# Side-chain replacements in a nanobody designed against a YopX family protein

Target, a YopX family protein from Dorea longicatena: MDREILFKAKHEHVVVANKDLEGQWVEGLLWDEDYIYSKDLECEMLIDKNTICAYTGLHDKNGKRIWENDILMCHDNPKDLVKAVFGEFNVIEVESEEVIDSVIGWHYEVIPTDALSKCEPFCYSMPLTDTYIMLNEMEVIGNIFDDPELLEERDRKDERMEETERI

Starting nanobody (VHH): QVQLQESGGGLVQAGGSLRLSCAASGSIFSNYIMGWYRQAPGKEREFVAAIDFGGYSHYADSVKGRFTISRDNAKNTVYLQMNSLKPEDTAVYYCAVWDPFSDEPSYWGQGTQVTVSS

Computed backbone of the complex, before any changes:
């Protein structure tokens, strides 16, 4: 298991007229507040501090690395989405809905895409672990920076699909 | 603490079936994952199957399609239905329970022997 402390963030370029030169992800060691040292390129790269994502140390069902703010699909169902997060969360006992514990760590938060995404076991923040990734068949499908439509898309997806069908 | 008691092991001919049971007692919560490992003589303990409170399950490739895990939440009991048994399935089968914060089982049973004869 690779336990390196790694980050990724979007590269900032010197002023360029074309926005397509911004937003490339770079991975490596966080260096100062706003640089990432890329081991592959052997250089420090200026980054957008607002996009810094820590590596979870975990892999999805396909062996892809899971990063902070990645969006994960569960059970091969595009309506069952969660987000990888580090921070404080409450673990809730399913039957009683009582708080069992409050912990700091990697966990996943449910992204409410429709009423079915609130079904068991997705109604609760739970630790992000190899066991939960395995049981939920979690697959990285995007992140909050590249795929913001996945966060608020319950209504937007439905509107887009309806508009397409009407044409 | 959680205490685990397995039952249902035994001797069976190849192609036969067994059903293992594991009853959990003590301070067990619905968030805990329940499952099975096995250990053949001279081998490392290996994962077999796991199931969560909602019934989502995962299986080792070697048993997929032949073994079925299920859970009775009211009894805090997990079952392993083992069909189409092969001599390679011969092992001590251990009940395992994960608390929600662990990547590896937090509690183990004492094990039950399954022997599959040719």
């Amino acid at each position: 298991m690779d336990r390196e402390i790694l980050f990724k963030a979007k590269h900032e370029h010197v002023v360029v007229a074309n926005k397509d030169l911004e937003g490339q992800w770079v991975e490596g060691l966080l260096w100062d507040e706003d640089y990432i040292y890329s081991k592959d390129l052997e250089c420090e790269m200026l980054i957008d501090k607002n996009t810094i994502c820590a590596y979870t140390g975990l892999h999805d069902k396909n062996g892809k690395r899971i990063w902070e703010n990645d969006i994960l699909m569960c059970h091969d169902n595009p309506k069952d989405l969660v987000k990888a997060v580090f921070g404080e969360f409450n673990v809730i006992e399913v039957e009683s809905e009582e708080v069992i514990d409050s912990v700091i760590g990697w966990h996943y938060e449910v992204i409410p895409t429709d009423a079915l995404s609130k079904c068991e076991p997705f109604c609760y923040s739970m630790p992000l672990t190899d066991t939960y990734i395995m049981l939920n068949e979690m697959e990285v499908i995007g992140n909050i920076f590249d795929d913001p439509e996945l966060l608020e898309e319950r209504d937007r997806k439905d509107e887009r699909m309806e508009e397409t069908e009407r044409i | 603490q959680v205490q685990l008691q397995e039952s249902g092991g035994g001797l069976v001919q190849a192609g036969g079936s067994l059903r293992l049971s594991c009853a959990a007692s003590g301070s067990i919560f619905s968030n805990y994952i329940m499952g099975w490992y096995r250990q053949a003589p001279g081998k490392e303990r290996e994962f077999v199957a796991a199931i969560d409170f909602g019934g989502y399950s995962h299986y080792a490739d070697s048993v997929k399609g032949r073994f079925t895990i299920s859970r009775d939440n009211a009894k805090n009991t997990v079952y392993l239905q083992m069909n189409s048994l092969k001599p390679e399935d011969t092992a001590v089968y251990y009940c395992a329970v994960w608390d929600p914060f662990s990547d590896e089982p937090s509690y183990w049973g004492q094990g039950t022997q399954v022997t599959v004869s040719s």

The site combined a strand and loop around target V91 to V94, a loop from P121 to T129, and a helix bearing T131, Y132, M134 and L135. It offered hydrophobic side chains and exposed backbone, bordered by acidic residues. Numbering is sequential along each chain and follows no antibody scheme.

All structures and outcomes were computed, so even a plausible effect on binding remains an unmeasured prediction. Each trial was compared with the parent sequence, the best design up to that point.

## Trial 1: G54D and F101L

With G54D in CDR2 and F101L in CDR3, the modelled interface improved. G54 had lacked a steady contact, whereas D54 packed against target P121. L101 kept the phenylalanine's hydrophobic contacts with target V91, V103 and P127, and binder D103 gained hydrogen bonds to target T131. Both replacements were carried forward, their contributions unresolved.

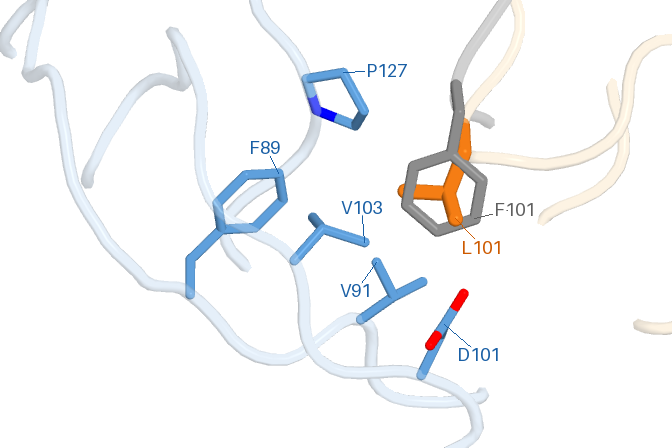
F101L beside target V91, V103 and P127, with the old side chain gray, the new one orange and target residues blue. Only one of the repeated predictions is pictured each time, with dashes for its possible hydrogen bonds; the text goes by what most predictions agree on, which may be fewer bonds.

## Trial 2: Y32N and I33V

The modelled interface deteriorated sharply with Y32N and I33V in CDR1. No reliable pose emerged. In the parent sequence, I33 had rested on target Y132 and L135, while Y32 had no steady contact. The tyrosine may have supported the loop's shape, but the pair could not be separated here.

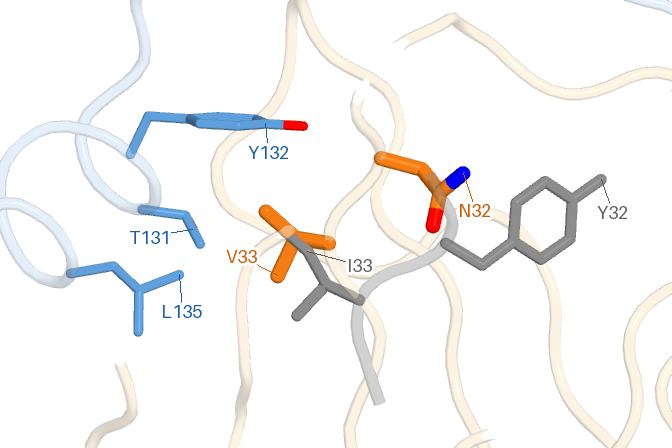
I33V and Y32N near target T131, Y132 and L135.

## Trial 3: S30R and D54G

Combining S30R in CDR1 with D54G made the modelled interface deteriorate. Arginine formed a salt bridge with target E95 but gave up the serine's side-chain hydrogen bond to target E93. Glycine only grazed target P121. The new charge pairing evidently did not compensate.

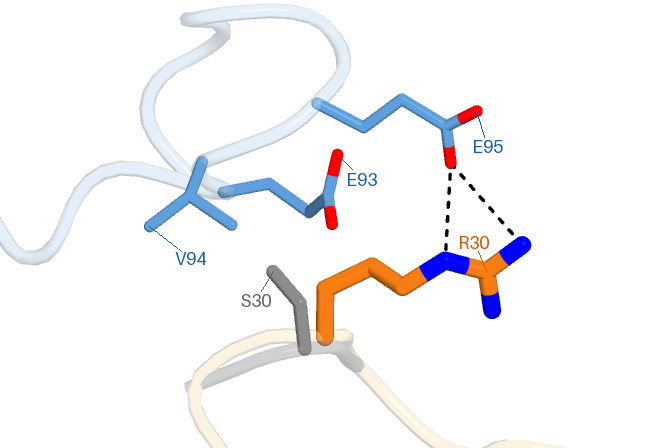
S30R beside target E93, V94 and E95.

## Trial 4: L101N

L101N caused a large deterioration in the modelled interface. Leucine had lain against target V91, V103 and P127, and the asparagine variant could not be placed with confidence. A polar amide probably suited this hydrophobic patch poorly.

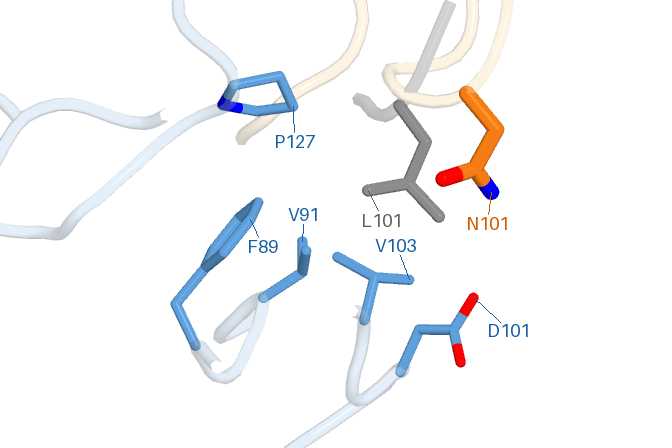
L101N, laid onto the earlier pose, near target V91, V103 and P127.

## Trial 5: F29L and S30R

When F29L accompanied S30R, the modelled interface deteriorated greatly. The pose shifted, and binder position 29 exchanged target E93 and I100 for V91. R30 left target E93 to pair with the I92 backbone, while binder N31 lost its own hydrogen bond there. The new backbone pairing may have come at the asparagine's expense.

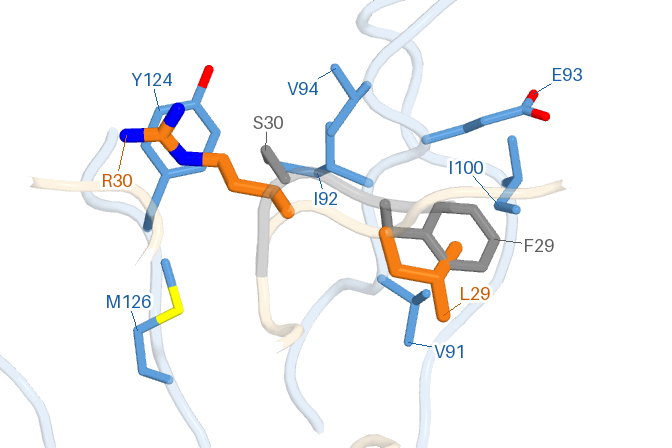
S30R and F29L near target V91, I92, E93 and I100, with the old binder laid onto the new pose.

## Trial 6: S30R and L101F

S30R with L101F also left the modelled interface much worse. R30 touched target V94 but lost the serine's hydrogen bonds to E93. F101 contacted target V91 and V103 without P127, and binder D103 no longer bonded to target T131. Either loop could have been responsible.

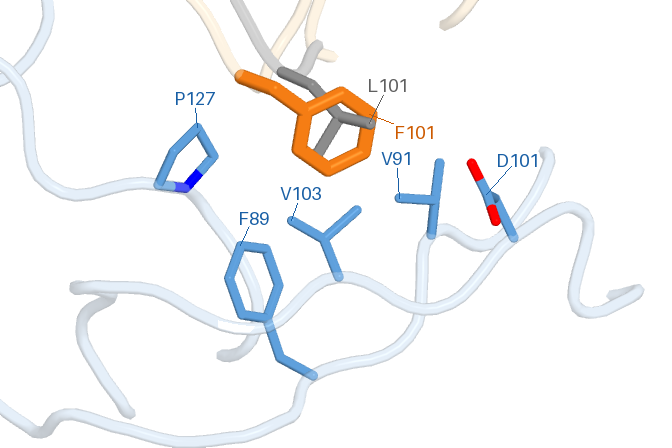
L101F beside target V91, V103 and P127.

## Trial 7: S30Y

Under S30Y alone, the modelled interface deteriorated markedly. In a shifted pose, tyrosine spread over target I92, E93, V94 and F122 and bonded to the I92 backbone. The serine's hydrogen bonds to target E93 disappeared, as did binder N31's to I92. The added packing apparently did not repay these losses.

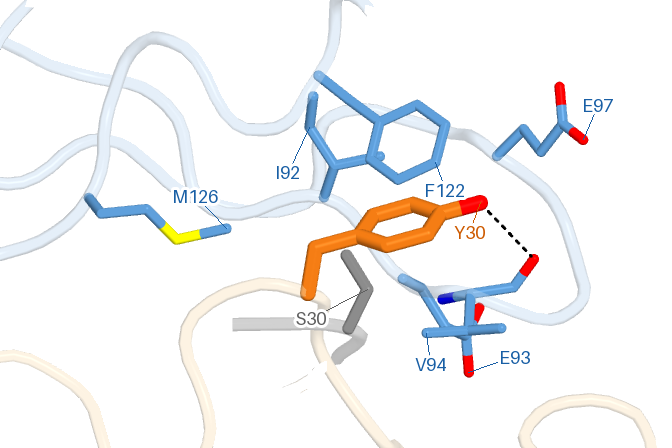
S30Y near target I92, E93, V94 and F122, with the old binder laid onto the new pose.

## Trial 8: D52T

A steep deterioration of the modelled interface followed D52T in CDR2. Aspartate had only brushed target L135, whereas threonine packed against Y132 and L135 and the pose moved. These contacts did not explain the result, although a branched side chain may have crowded the helix.

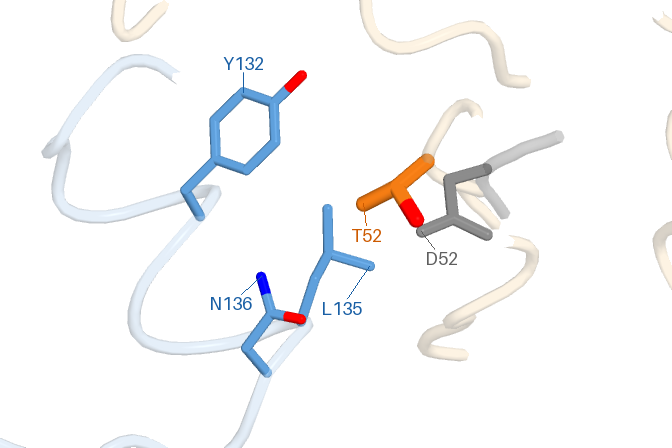
D52T beside target Y132, L135 and N136.

## Trial 9: S30R and N31I

The modelled interface improved when S30R was paired with N31I. N31 had hydrogen-bonded to the backbone of target I92 and V94. In a shifted pose, I31 instead packed against target V91, M126 and P127 and bonded through its backbone to Y132. Binder R30 and I28 paired with the backbone of target I92 and V94, respectively.

Similar shifts had fared badly with asparagine at position 31, suggesting that this arrangement needed a hydrophobic residue there. N31I was never tested alone, however. Both replacements entered the parent sequence.

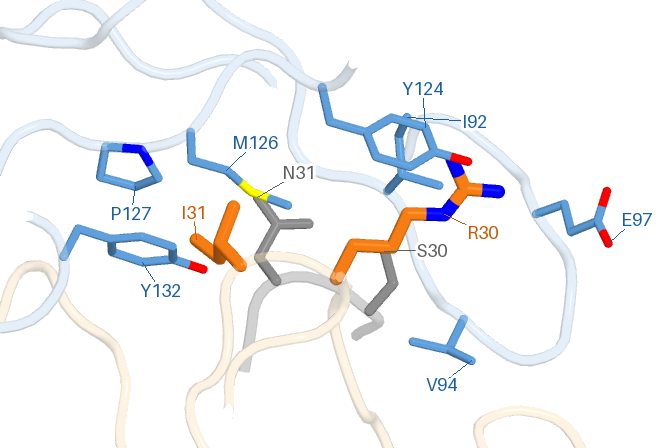
N31I and S30R near target I92, V94, M126, P127 and Y132, with the old binder laid onto the new pose.

## Trial 10: I28Q and Y56G

I28Q in CDR1 and Y56G in CDR2 together made the modelled interface deteriorate severely. No dependable pose remained. I28 had contributed a backbone bond to target V94, which glutamine could in principle keep, whereas Y56 had covered target H75 and P121. Loss of the ring was thus a plausible but unproven cause.

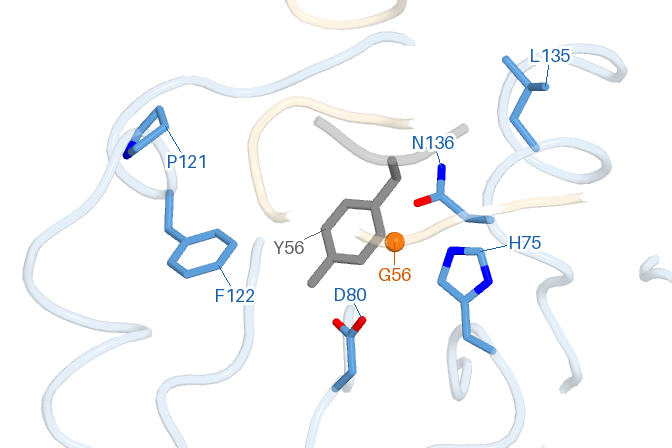
Y56G near target H75, P121 and F122.

## Trial 11: D54N

With D54N, the modelled interface deteriorated. Aspartate had packed against target P121 and Y124, but asparagine made only glancing contact with C119 and P121. Binder P100 also lost target P127. Since the side chains are similar in size, the carboxylate itself appeared to matter.

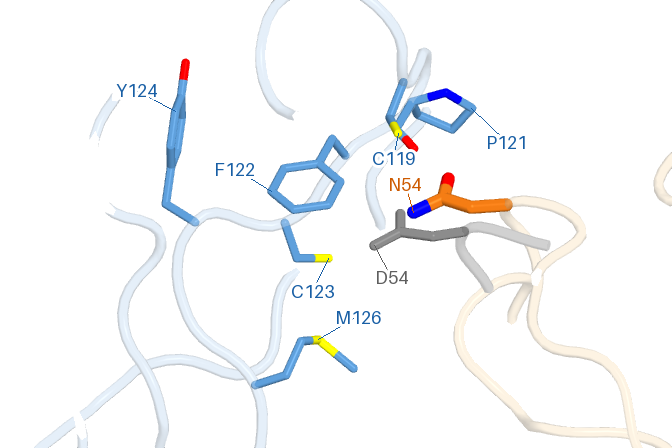
D54N near target C119, P121 and Y124.

## Trial 12: R30Q and D54M

The pair R30Q and D54M brought a deterioration in the modelled interface. Q30 lay against target V91 and I100, abandoning the I92 backbone, while M54 retained target Y124 but not P121. Binder Y32 now engaged target I92 and V94, and binder I28 lost its backbone bond. The rearranged CDR1, the missing aspartate or both may have been costly.

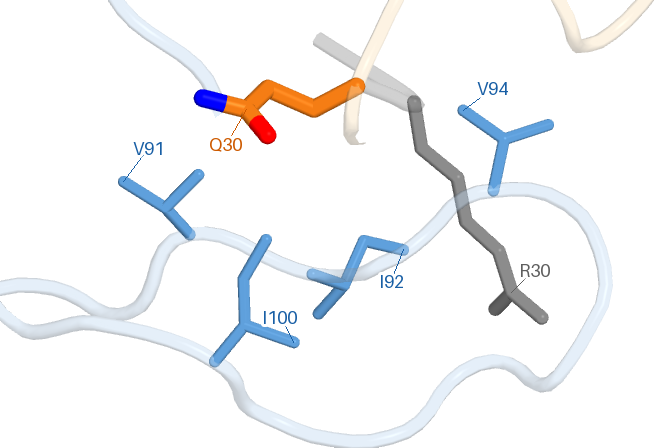
R30Q near target V91, I92 and I100, with the old binder laid onto the new pose.

## Trial 13: L101P

The modelled interface deteriorated substantially after L101P. Leucine had packed against target P127, whereas proline scarcely reached T129. Binder F53 and D54 also lost target Y124, suggesting that the short, rigid residue disturbed the fit beyond CDR3.

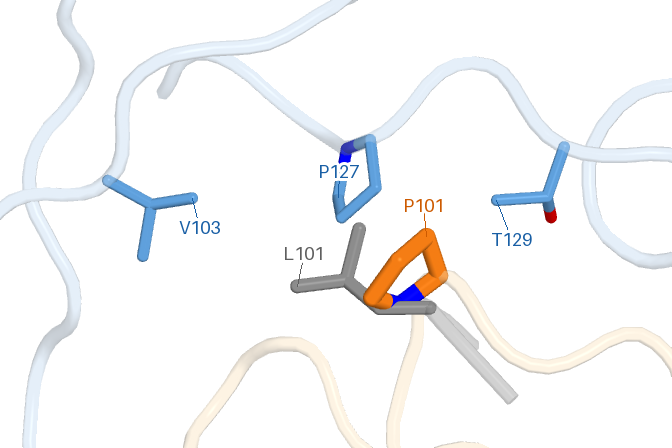
L101P near target V103, P127 and T129.

## Trial 14: F29I and D54I

Introducing F29I and D54I caused the modelled interface to deteriorate. I29 kept target E93 and I100 but lost V91, and I54 traded target P121 and Y124 for F122. The pose shifted, breaking the backbone bonds of binder I28 and R30, which new contacts from binder Y32 apparently did not offset.

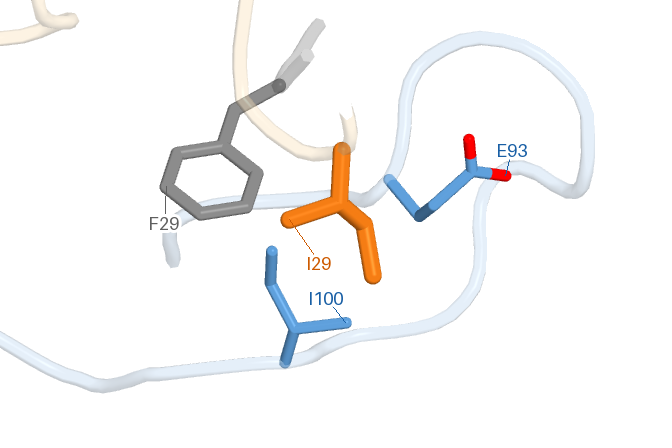
F29I beside target E93 and I100, with the old binder laid onto the new pose.

## Trial 15: S102T

S102T in CDR3 improved the modelled interface. Neither serine nor threonine touched the target steadily, but neighbouring binder D103 gained hydrogen bonds to target T129 and T131 and packed against T129. The branched threonine may have steadied the loop. It was kept in the parent sequence.

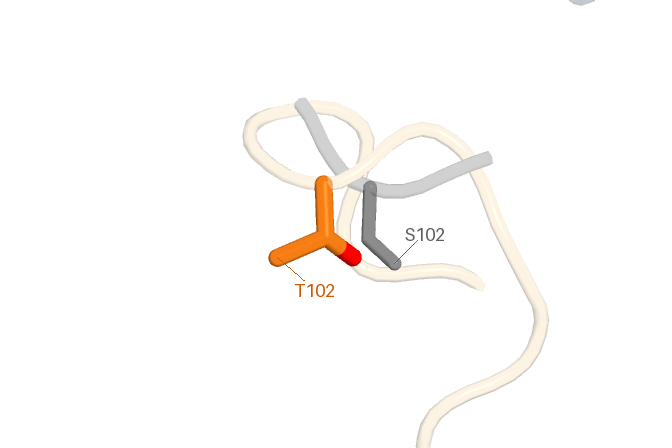
S102T, with no target residue close enough to be drawn.

## Trial 16: I33V

On its own, I33V left the modelled interface essentially unchanged. Valine preserved the contacts with target T131, Y132 and L135, so the extra carbon seemed dispensable. This pointed toward Y32N as the problem in trial 2, although the parent sequence had since changed. I33 was retained.

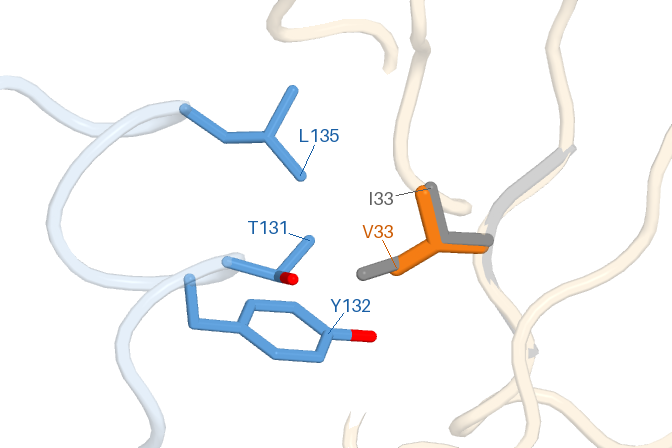
I33V beside target T131, Y132 and L135.

## Trial 17: I33V and D54G

Once D54G joined I33V, the modelled interface deteriorated. V33 again held the target helix, but G54 lost target Y124 and barely reached P121. Because I33V alone had been neutral, the removal of D54 was the likely cause.

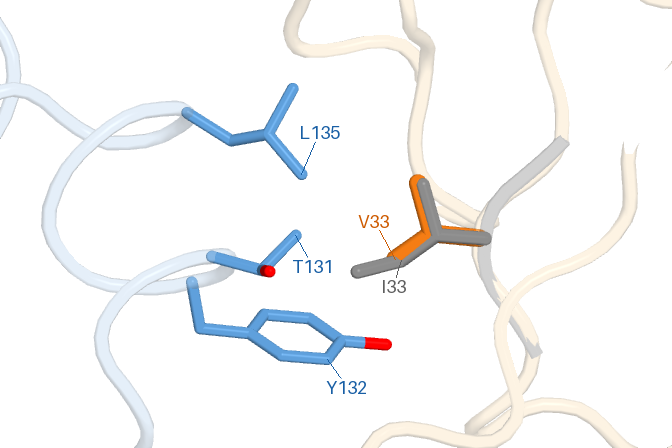
I33V near target T131, Y132 and L135.

## Final design and interface requirements

The best design came from trial 15 and carried S30R, N31I, G54D, F101L and S102T. Its interface was predicted with confidence and was greatly improved over the starting model.

Final nanobody: QVQLQESGGGLVQAGGSLRLSCAASGSIFRIYIMGWYRQAPGKEREFVAAIDFDGYSHYADSVKGRFTISRDNAKNTVYLQMNSLKPEDTAVYYCAVWDPLTDEPSYWGQGTQVTVSS

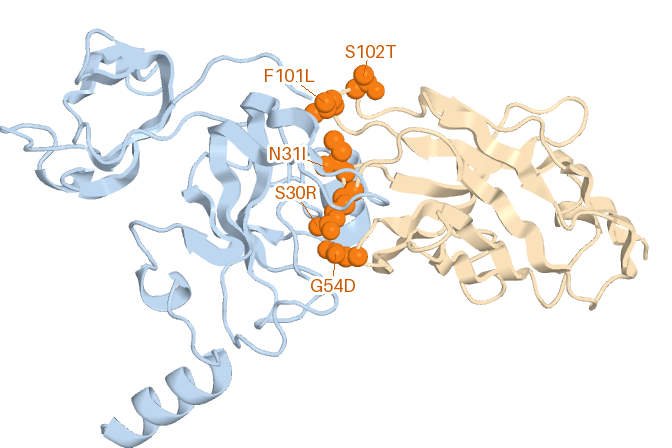
The final complex, with the target pale blue, the binder pale orange and side chains that differ from the start as orange spheres.

The predictions favored a CDR1 that paired the backbone of I28 and R30 with target V94 and I92. Hydrophobic side chains accompanied this pairing: F29 against target V91 and I100, I31 against target V91 and P127, and isoleucine or valine at position 33 against the helix. Arginine at position 30 was favored only alongside I31.

In CDR2, the models preferred aspartate at positions 52 and 54, the latter against target P121 and Y124, and retained aromatic F53 and Y56. In CDR3, they favored leucine at position 101 near target V103, and threonine at position 102 beside a D103 that bonded to target T129 and T131.

The predictions argued against asparagine or proline at binder position 101, threonine at 52, tyrosine at 30 alongside N31, and replacing D54. Removing the rings of binder F29, Y32 or Y56 was disfavored too, although each was tested only with another replacement.